Biochemist: The target is tartronate semialdehyde reductase, a bacterial enzyme, with this sequence: MGGDKAIFDKYYDLMKAMAGSVVHTGEIGAGNVTKLANQVIVALNIAAMSEALTLATKAGVNPDLVYQAIRGGLAGSTVLDAKAPMVMDRNFKPGFRIDLHIKDLANALDTSHGVGAQLPLTAAVMEMMQALRADGLGTADHSALACYYEKLAKVEVTR
The starting binder, a minibinder of 63 residues, is: SLRAELARLRTVRDMFRLFRRYILADDDPDEEDFELFEEVDMAASMGNVEEMRRLIEELIRRR

Structure prediction before any mutation:
């Protein structure tokens, strides 16, 4: 019965692509660009969160107290509220796999090259995710991006 | 009940909190669960509240 599910998933993906985006002709539609912009912002928000909570942890401050203090202000986001708890609880069950986010950022970078937009922070986060995939974390939730910063700083963001 | 709680939620933020606390906390997800988890996360990322609800309802039913 695994084969029946795999076939169903292929048809679901095709139907979703046809209903929500331009037929693949090498052309980028407004719906596809909106998804890429979303995936850029989500990835950068996770990176910003990971960097900031690693800084707090390395400085000897409880990252959960930092999270609670900043989440209601301009630093707050739906991403912060969804993903900071996952990092601090060490629950990296996907969510959204690093492998899938790499694919979306690759598409964003390809699009940026085609239209002449520059995404330097996206390129950096792409390389961080690639490093995590090389470490065997490709199937972990994209909040595992925090592990990149933790490895360098030699701390673990926990509450 | 968890279904009743889900039915009252209106935002990505609140639904993701329910999903994280009660679904992702499960220690023994199977392959279908992981596929649904990814769909929930993408729906949340795109702000699609009704698709999130549908997917989380399916995850609750599988428990």
């Amino acid at each position: 019965m695994g084969g029946d599910k795999a076939i169903f998933d292929k048809y679901y993906d095709l139907m979703k692509a046809m209903a929500g985006s331009v037929v693949h002709t090498g052309e980028i539609g407004a719906g596809n660009v909106t998804k890429l912009a979303n995936q850029v912002i989500v990835a950068l928000n996770i990176a910003a969160m990971s960097e900031a909570l690693t800084l707090a942890t390395k400085a000897g401050v409880n990252p959960d107290l930092v999270y609670q203090a900043i989440r209601g202000g301009l630093a707050g986001s739906t991403v912060l509220d969804a993903k900071a708890p996952m990092v601090m609880d060490r629950n990296f069950k996907p969510g959204f796999r690093i492998d899938l986010h790499i694919k979306d950022l690759a598409n964003a970078l390809d699009t940026s090259h085609g239209v002449g937009a520059q995404l330097p922070l996206t390129a950096a986060v792409m390389e961080m995710m690639q490093a995590l995939r090389a470490d065997g974390l490709g199937t972990a939730d994209h909040s595992a991006l925090a592990c990149y910063y933790e490895k360098l700083a030699k701390v673990e963001v926990t509450r | 009940s968890l279904r009743a709680e889900l039915a009252r939620l209106r935002t990505v933020r609140d639904m993701f909190r329910l999903f994280r606390r009660y679904i992702l906390a499960d220690d023994d997800p199977d392959e279908e669960d992981f596929e649904l988890f990814e769909e929930v996360d993408m729906a949340a990322s795109m702000g699609n509240v009704e698709e999130m609800r549908r997917l989380i309802e399916e995850l609750i039913r599988r428990r």
The structures and changes in binding discussed here are all predicted, not measured. Take the starting design as the baseline. What does D41->F do, in the binder's third helix?

Structural biologist: It is predicted to be deleterious, so the baseline stays as it is. The mutation swaps an acid for a large aromatic ring. Neither the baseline nor the variant settles into a reliable modelled position on the target, so no contact can be named as lost or gained. The loss of a negative charge is one possible reason, but the contacts cannot confirm it.

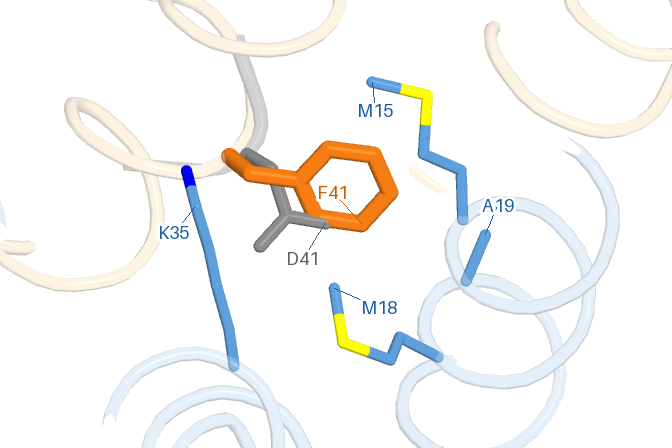
The binder mutation D41->F, old side chain gray and new one orange, with target residues M15, M18, A19 and K35 in blue and the old binder laid onto the new pose. The close-ups each come from a single predicted structure, whose polar contacts are dashed; the text follows the consensus of the predictions, so the two can differ.

Biochemist: What about D41->M on the same baseline? The side chain is flexible and nonpolar instead of aromatic.

Structural biologist: This too is predicted to be deleterious, and it is not kept. Again there is no dependable pose on either side of the change. Methionine, like phenylalanine, lacks aspartate's charge, which is all that can fairly be compared.

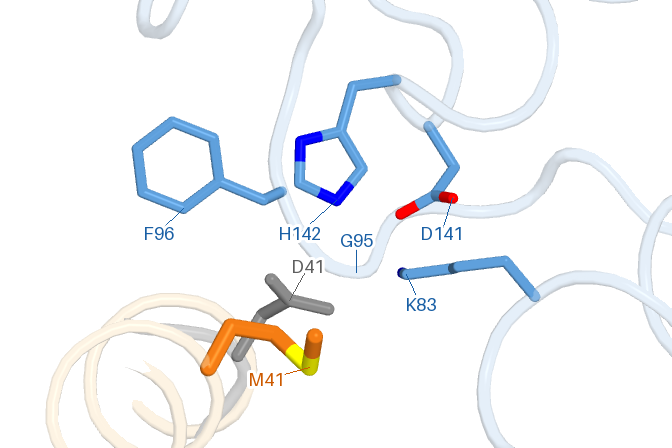
The binder mutation D41->M, with target residues K83, G95, F96, D141 and H142.

Biochemist: And D41->A, which removes the charge without adding bulk?

Structural biologist: D41->A is predicted to be deleterious as well, and the baseline is unchanged. Large, flexible and small replacements have now all been tried at 41, so bulk alone is an unlikely culprit. The shared feature is the missing acid, though without a reliable pose its partner on the target is unknown.

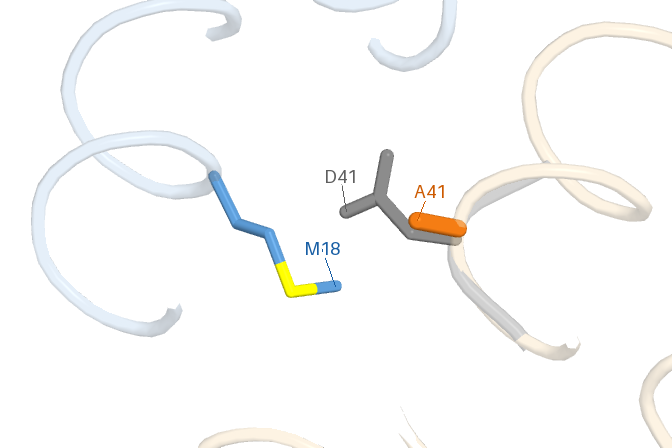
The binder mutation D41->A, with target residue M18 and the old binder laid onto the new pose.

Biochemist: Move to the second helix. What happens with R13->I, a long basic side chain replaced by a branched greasy one?

Structural biologist: The prediction is deleterious, and R13 stays. Isoleucine cannot carry arginine's positive charge, which may matter if an acid of the target lies nearby. That is only an inference, because neither model gives trustworthy contacts.

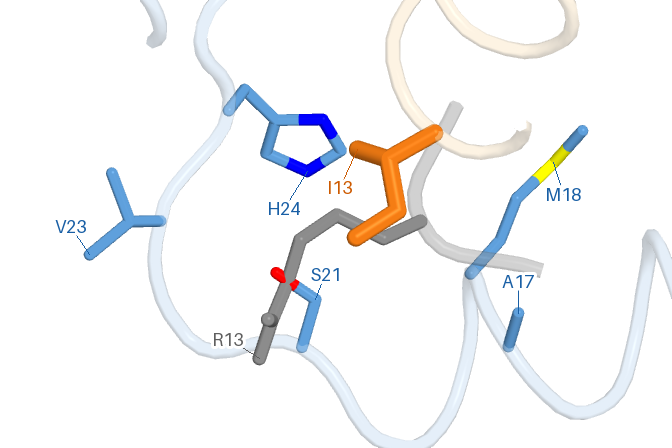
The binder mutation R13->I, with target residues A17, M18, S21, V23 and H24 and the old binder laid onto the new pose.

Biochemist: Next is M42->L, back in helix 3, beside D41. Both side chains are nonpolar and similar in size.

Structural biologist: It is predicted to be neutral, and the baseline keeps M42. The close chemical match fits that result: one medium-sized greasy side chain stands in for another. The contacts themselves remain unreadable.

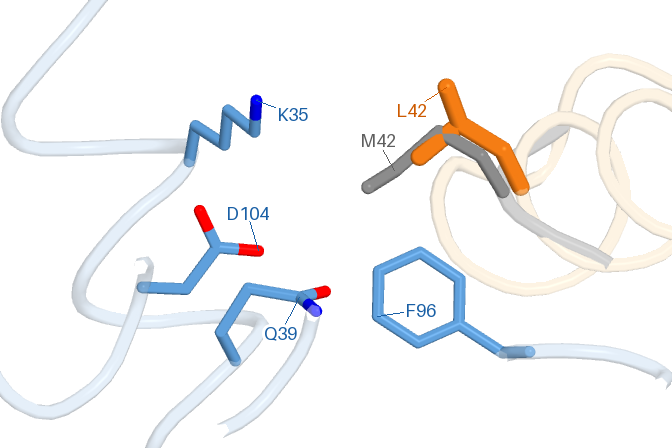
The binder mutation M42->L, with target residues K35, Q39, F96 and D104.

Biochemist: What does E38->L do, on the same helix?

Structural biologist: E38->L is predicted to be deleterious and is set aside. An acid becomes a nonpolar side chain, so any polar or charged role at 38 would be lost. With no settled pose before or after, that role can't be identified.

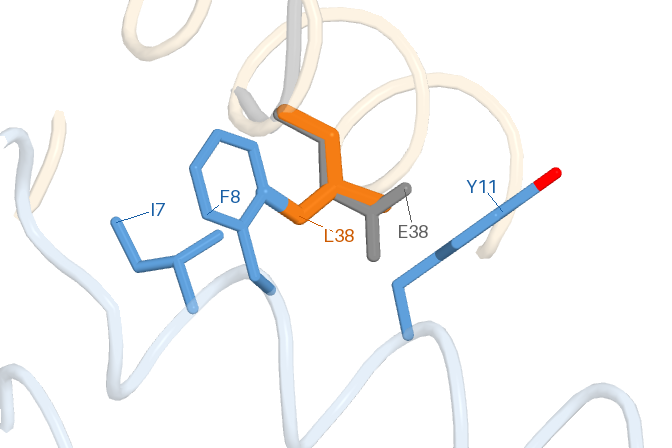
The binder mutation E38->L, with target residues I7, F8 and Y11 and the old binder laid onto the new pose.

Biochemist: Now the loop after helix 2. What does A25->T do, adding a small polar side chain?

Structural biologist: It is predicted to be strongly beneficial, and it becomes the new baseline. T25 itself makes only a slight contact with target K93, too little to account for such a large change. What does change is that the binder's contacts can now be read, but why threonine brings this about is not clear from the model.

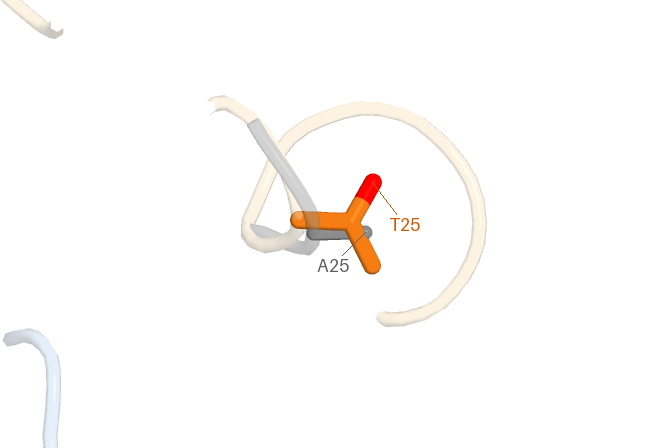
The binder mutation A25->T, with no target residue close enough to be drawn.

Biochemist: On the baseline with T25, take D41->F + N48->D. The second residue sits in the loop after helix 3.

Structural biologist: The pair is predicted to be strongly deleterious, so neither mutation is carried forward. In the baseline, D41 forms a salt bridge with target K83 and packs against target G95 and F96, despite lying near the like-charged target D141. N48 has no steady contact with the target. With both mutations, the reliable pose disappears. Phenylalanine cannot pair with a lysine's charge as aspartate does, a likely part of the loss, but the share due to N48->D is unknown.

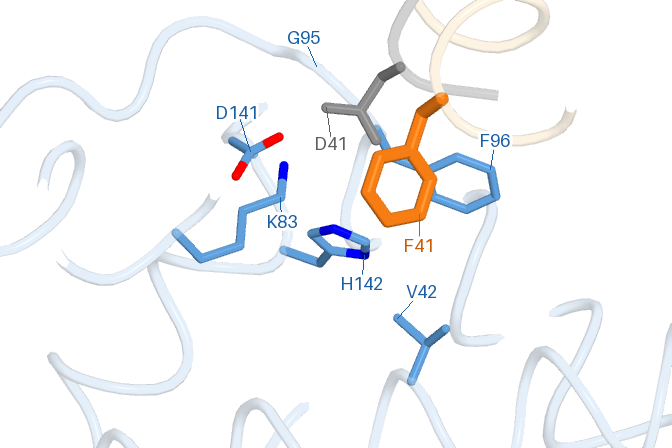
The binder mutation D41->F from the double variant, with target residues V42, K83, G95, F96, D141 and H142.

Biochemist: What does E38->W do on this baseline?

Structural biologist: It is predicted to be strongly deleterious, and E38 remains. Here E38 forms a salt bridge with target R97 and packs against target L100. Tryptophan is large and uncharged, so it can't keep that salt bridge, and its variant has no dependable pose. Lost charge and added bulk are both plausible causes.

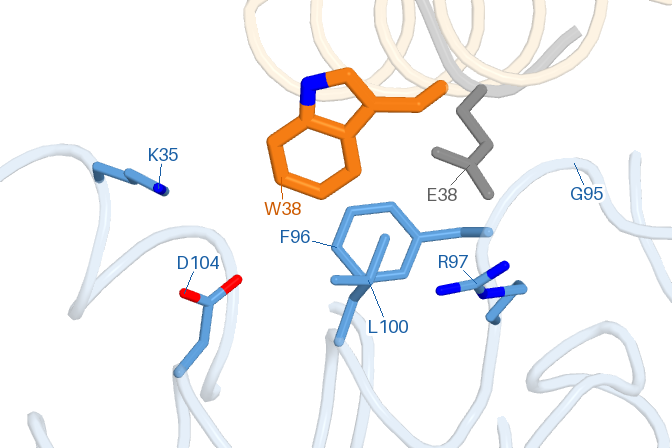
The binder mutation E38->W, with target residues K35, G95, F96, R97, L100 and D104.

Biochemist: And R20->N, near the end of helix 2?

Structural biologist: R20->N is predicted to be strongly deleterious; the baseline does not move. R20 packs against target P85 and M86, although the like-charged target R159 is close. N20 only grazes target A82, P85, M86 and N91. Elsewhere, binder F16 loses its packing on target M86, and binder S45 loses a hydrogen bond to target Q39. Asparagine is shorter than arginine, so it probably offers too little side chain to cover this patch.

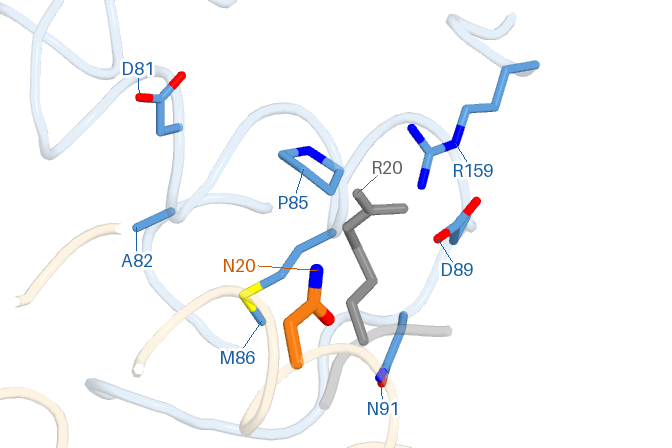
The binder mutation R20->N, with target residues D81, A82, P85, M86, D89, N91 and R159.

Biochemist: At the start of helix 3, what does F34->L do? It trades an aromatic ring for a smaller nonpolar side chain.

Structural biologist: This one is predicted to be beneficial, and L34 joins T25 in the new baseline. F34 packs against target P94, whereas L34 touches it only lightly. Binder D27 gains a salt bridge with target K93. Against that, binder L24 stops packing on target M86, and the backbones of L24 and D26 each lose a hydrogen bond to target K93. The new salt bridge may help, but the contacts are too mixed to settle the matter.

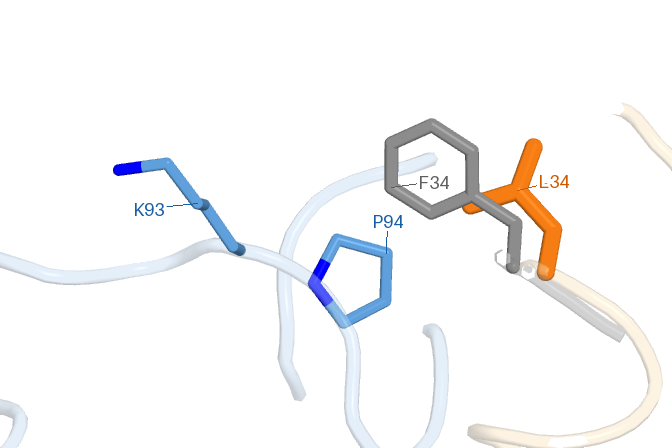
The binder mutation F34->L, with target residues K93 and P94.

Biochemist: With T25 and L34 in place, what does V12->I do in helix 2? The change is only slightly larger and still nonpolar.

Structural biologist: It is predicted to be strongly deleterious, and V12 stays. V12 packs against target T78; I12 has no steady contact, and the binder shifts on the target. A backbone-to-backbone hydrogen bond between binder E38 and target G95 is also lost. Since both side chains are greasy, the extra size is the likelier problem.

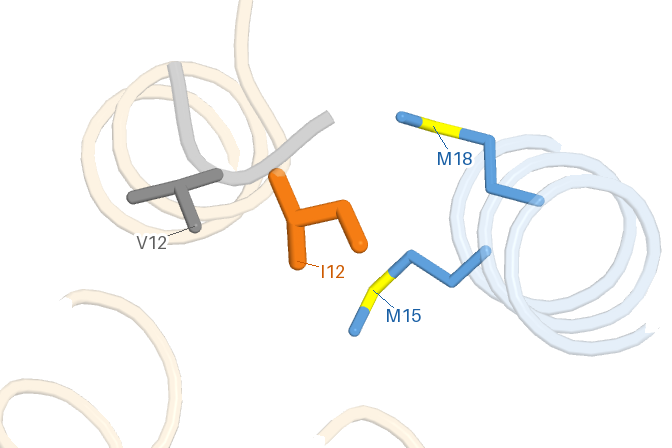
The binder mutation V12->I, with target residues M15 and M18 and the old binder laid onto the new pose.

Biochemist: What about M42->E, with an acid at the position where leucine was tried earlier?

Structural biologist: M42->E is predicted to be strongly deleterious and is not kept. M42 packs against target F96, and the variant has no reliable pose. A charged glutamate is a poor substitute for a greasy side chain against an aromatic ring, which also fits the neutral prediction for leucine on the starting design.

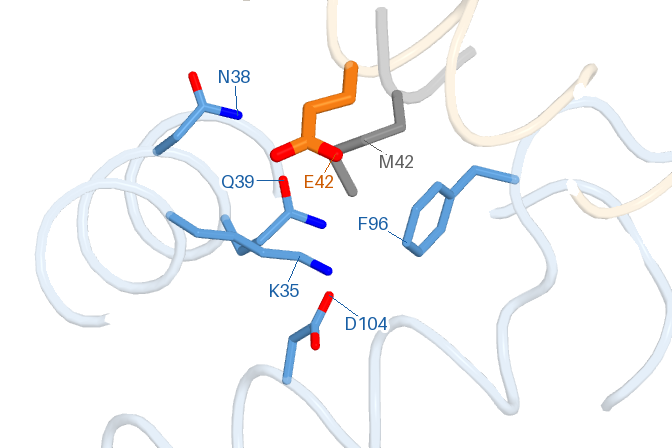
The binder mutation M42->E, with target residues K35, N38, Q39, F96 and D104.

Biochemist: Now two together, E38->Q + M42->A.

Structural biologist: Together they are predicted to be deleterious, and the baseline is retained. Q38 still packs against target L100 but loses the backbone hydrogen bond with target G95. A42 still packs against target F96, though alanine has less surface to offer. Binder L24 regains packing on target M86 and a backbone hydrogen bond to target K93, and the S45 backbone gains one to target N38, while the D27 salt bridge with target K93 goes. The pair does not show which mutation does the harm.

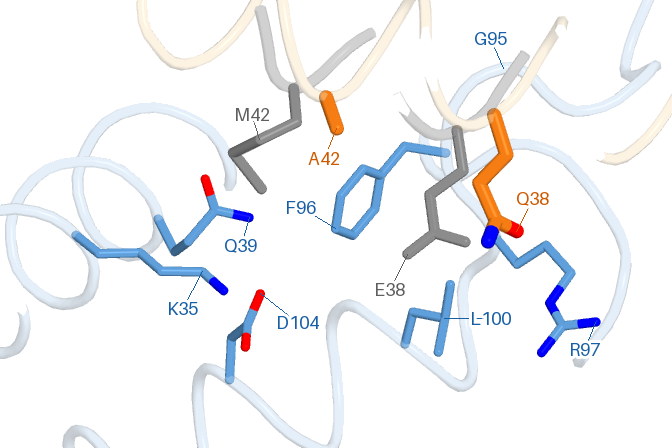
The binder mutations E38->Q + M42->A, with target residues K35, Q39, G95, F96, R97, L100 and D104.

Biochemist: From that same baseline, what does F37->R + E38->Q do?

Structural biologist: This design is predicted to be beneficial, and both mutations enter the baseline. F37 packs against target P94; R37 makes only slight contacts with target K93, P94 and G95. Q38 packs against target F96 as well as L100, again without the backbone hydrogen bond to G95. Binder L24 gains packing on target M86, while F16 loses its own there. These exchanges do not clearly explain the gain, and neither mutation can claim it alone. E38->Q also appears in the previous, deleterious pair, so its partner matters.

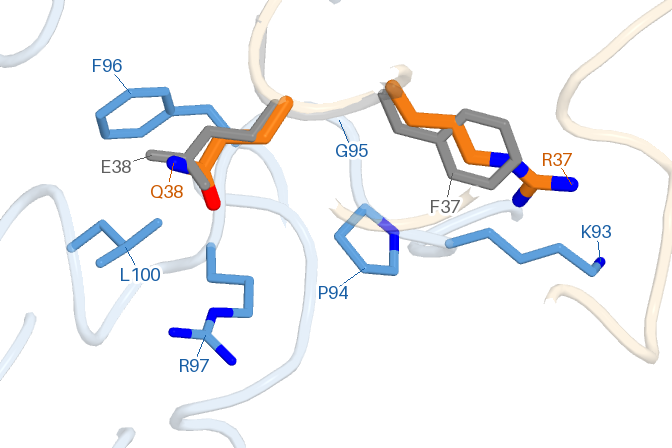
The binder mutations F37->R + E38->Q, with target residues K93, P94, G95, F96, R97 and L100.

Biochemist: Back to the loop after helix 2: what does D26->E + D27->E do on the updated baseline?

Structural biologist: The pair is predicted to be neutral, and the baseline keeps both aspartates. Residue 26 touches target K93 lightly before and after, and residue 27 holds its salt bridge with that lysine. Glutamate is one carbon longer but has the same charge, which probably explains the tolerance.

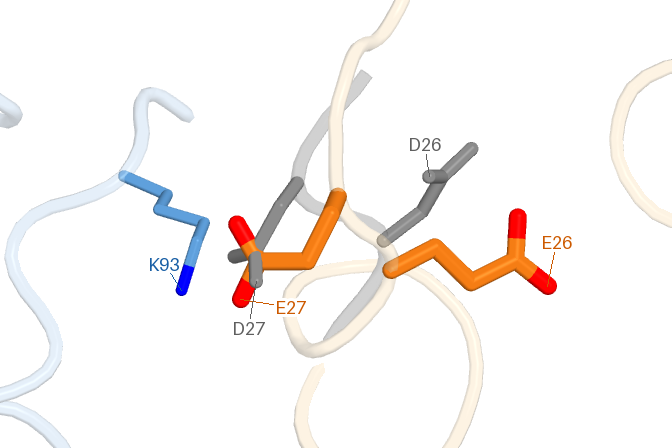
The binder mutations D26->E + D27->E, with target residue K93.

Biochemist: And R13->I + D26->Y? The first was tried alone on the starting design.

Structural biologist: The combination is predicted to be strongly deleterious, so it is rejected. R13 packs against target T78 and D81 and forms a salt bridge with D81; D26 touches target K93 only slightly. The variant has no dependable pose. Isoleucine can't replace the salt bridge, a likely contributor, but the effect of D26->Y cannot be separated.

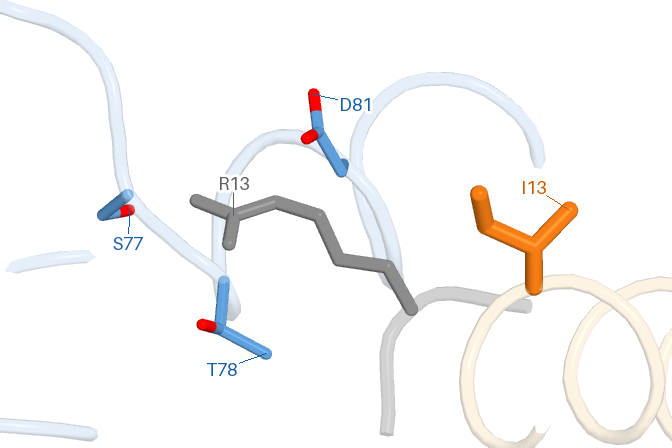
The binder mutation R13->I from the double variant, with target residues S77, T78 and D81 and the variant laid onto the earlier design's pose.

Biochemist: Which design is the overall best, then?

Structural biologist: It is the one carrying A25->T, F34->L, F37->R and E38->Q, predicted to be far better than the starting design: SLRAELARLRTVRDMFRLFRRYILTDDDPDEEDLELRQEVDMAASMGNVEEMRRLIEELIRRR

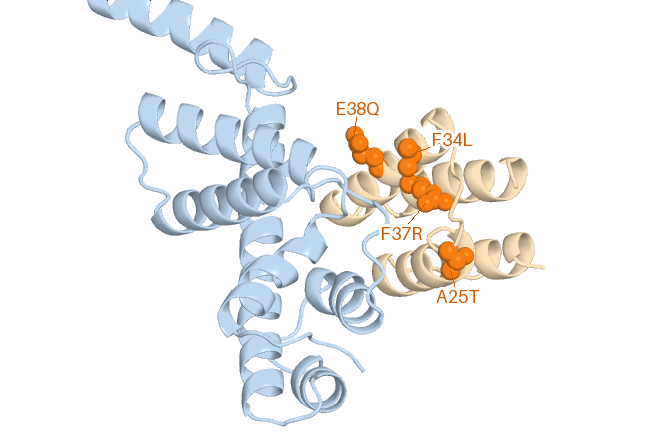
The whole final complex, with the target pale blue, the binder pale orange, and side chains that differ from the start shown as orange spheres.

Biochemist: What does this target want from a binder?

Structural biologist: The predictions favor a helix 2 that places a compact greasy V12 on target T78, a basic R13 by target D81, and a long R20 over target P85 and M86. Isoleucine at 12 and asparagine at 20 are best avoided, as is isoleucine at 13, which fares poorly both alone and in a pair.

In helix 3, they favor an acid at 41 to pair with target K83; all three uncharged replacements tried there do worse. Position 42 wants a medium-sized greasy side chain against target F96: leucine is tolerated on the starting design, glutamate is not, and alanine appears only in a losing pair. At 38, glutamine packs on target F96 and L100 in the best design, while leucine and tryptophan lose out to glutamate in earlier ones. Its benefit, like that of R37, is shown only in combination.

In the loop between these helices, T25 is favored, and an acid at 27 suits target K93. Leucine at 34 is favored too, though the contacts don't fully say why. F16, L24, S45 and M46 also contact the target in the final model, but no mutation tests them, so their importance remains open.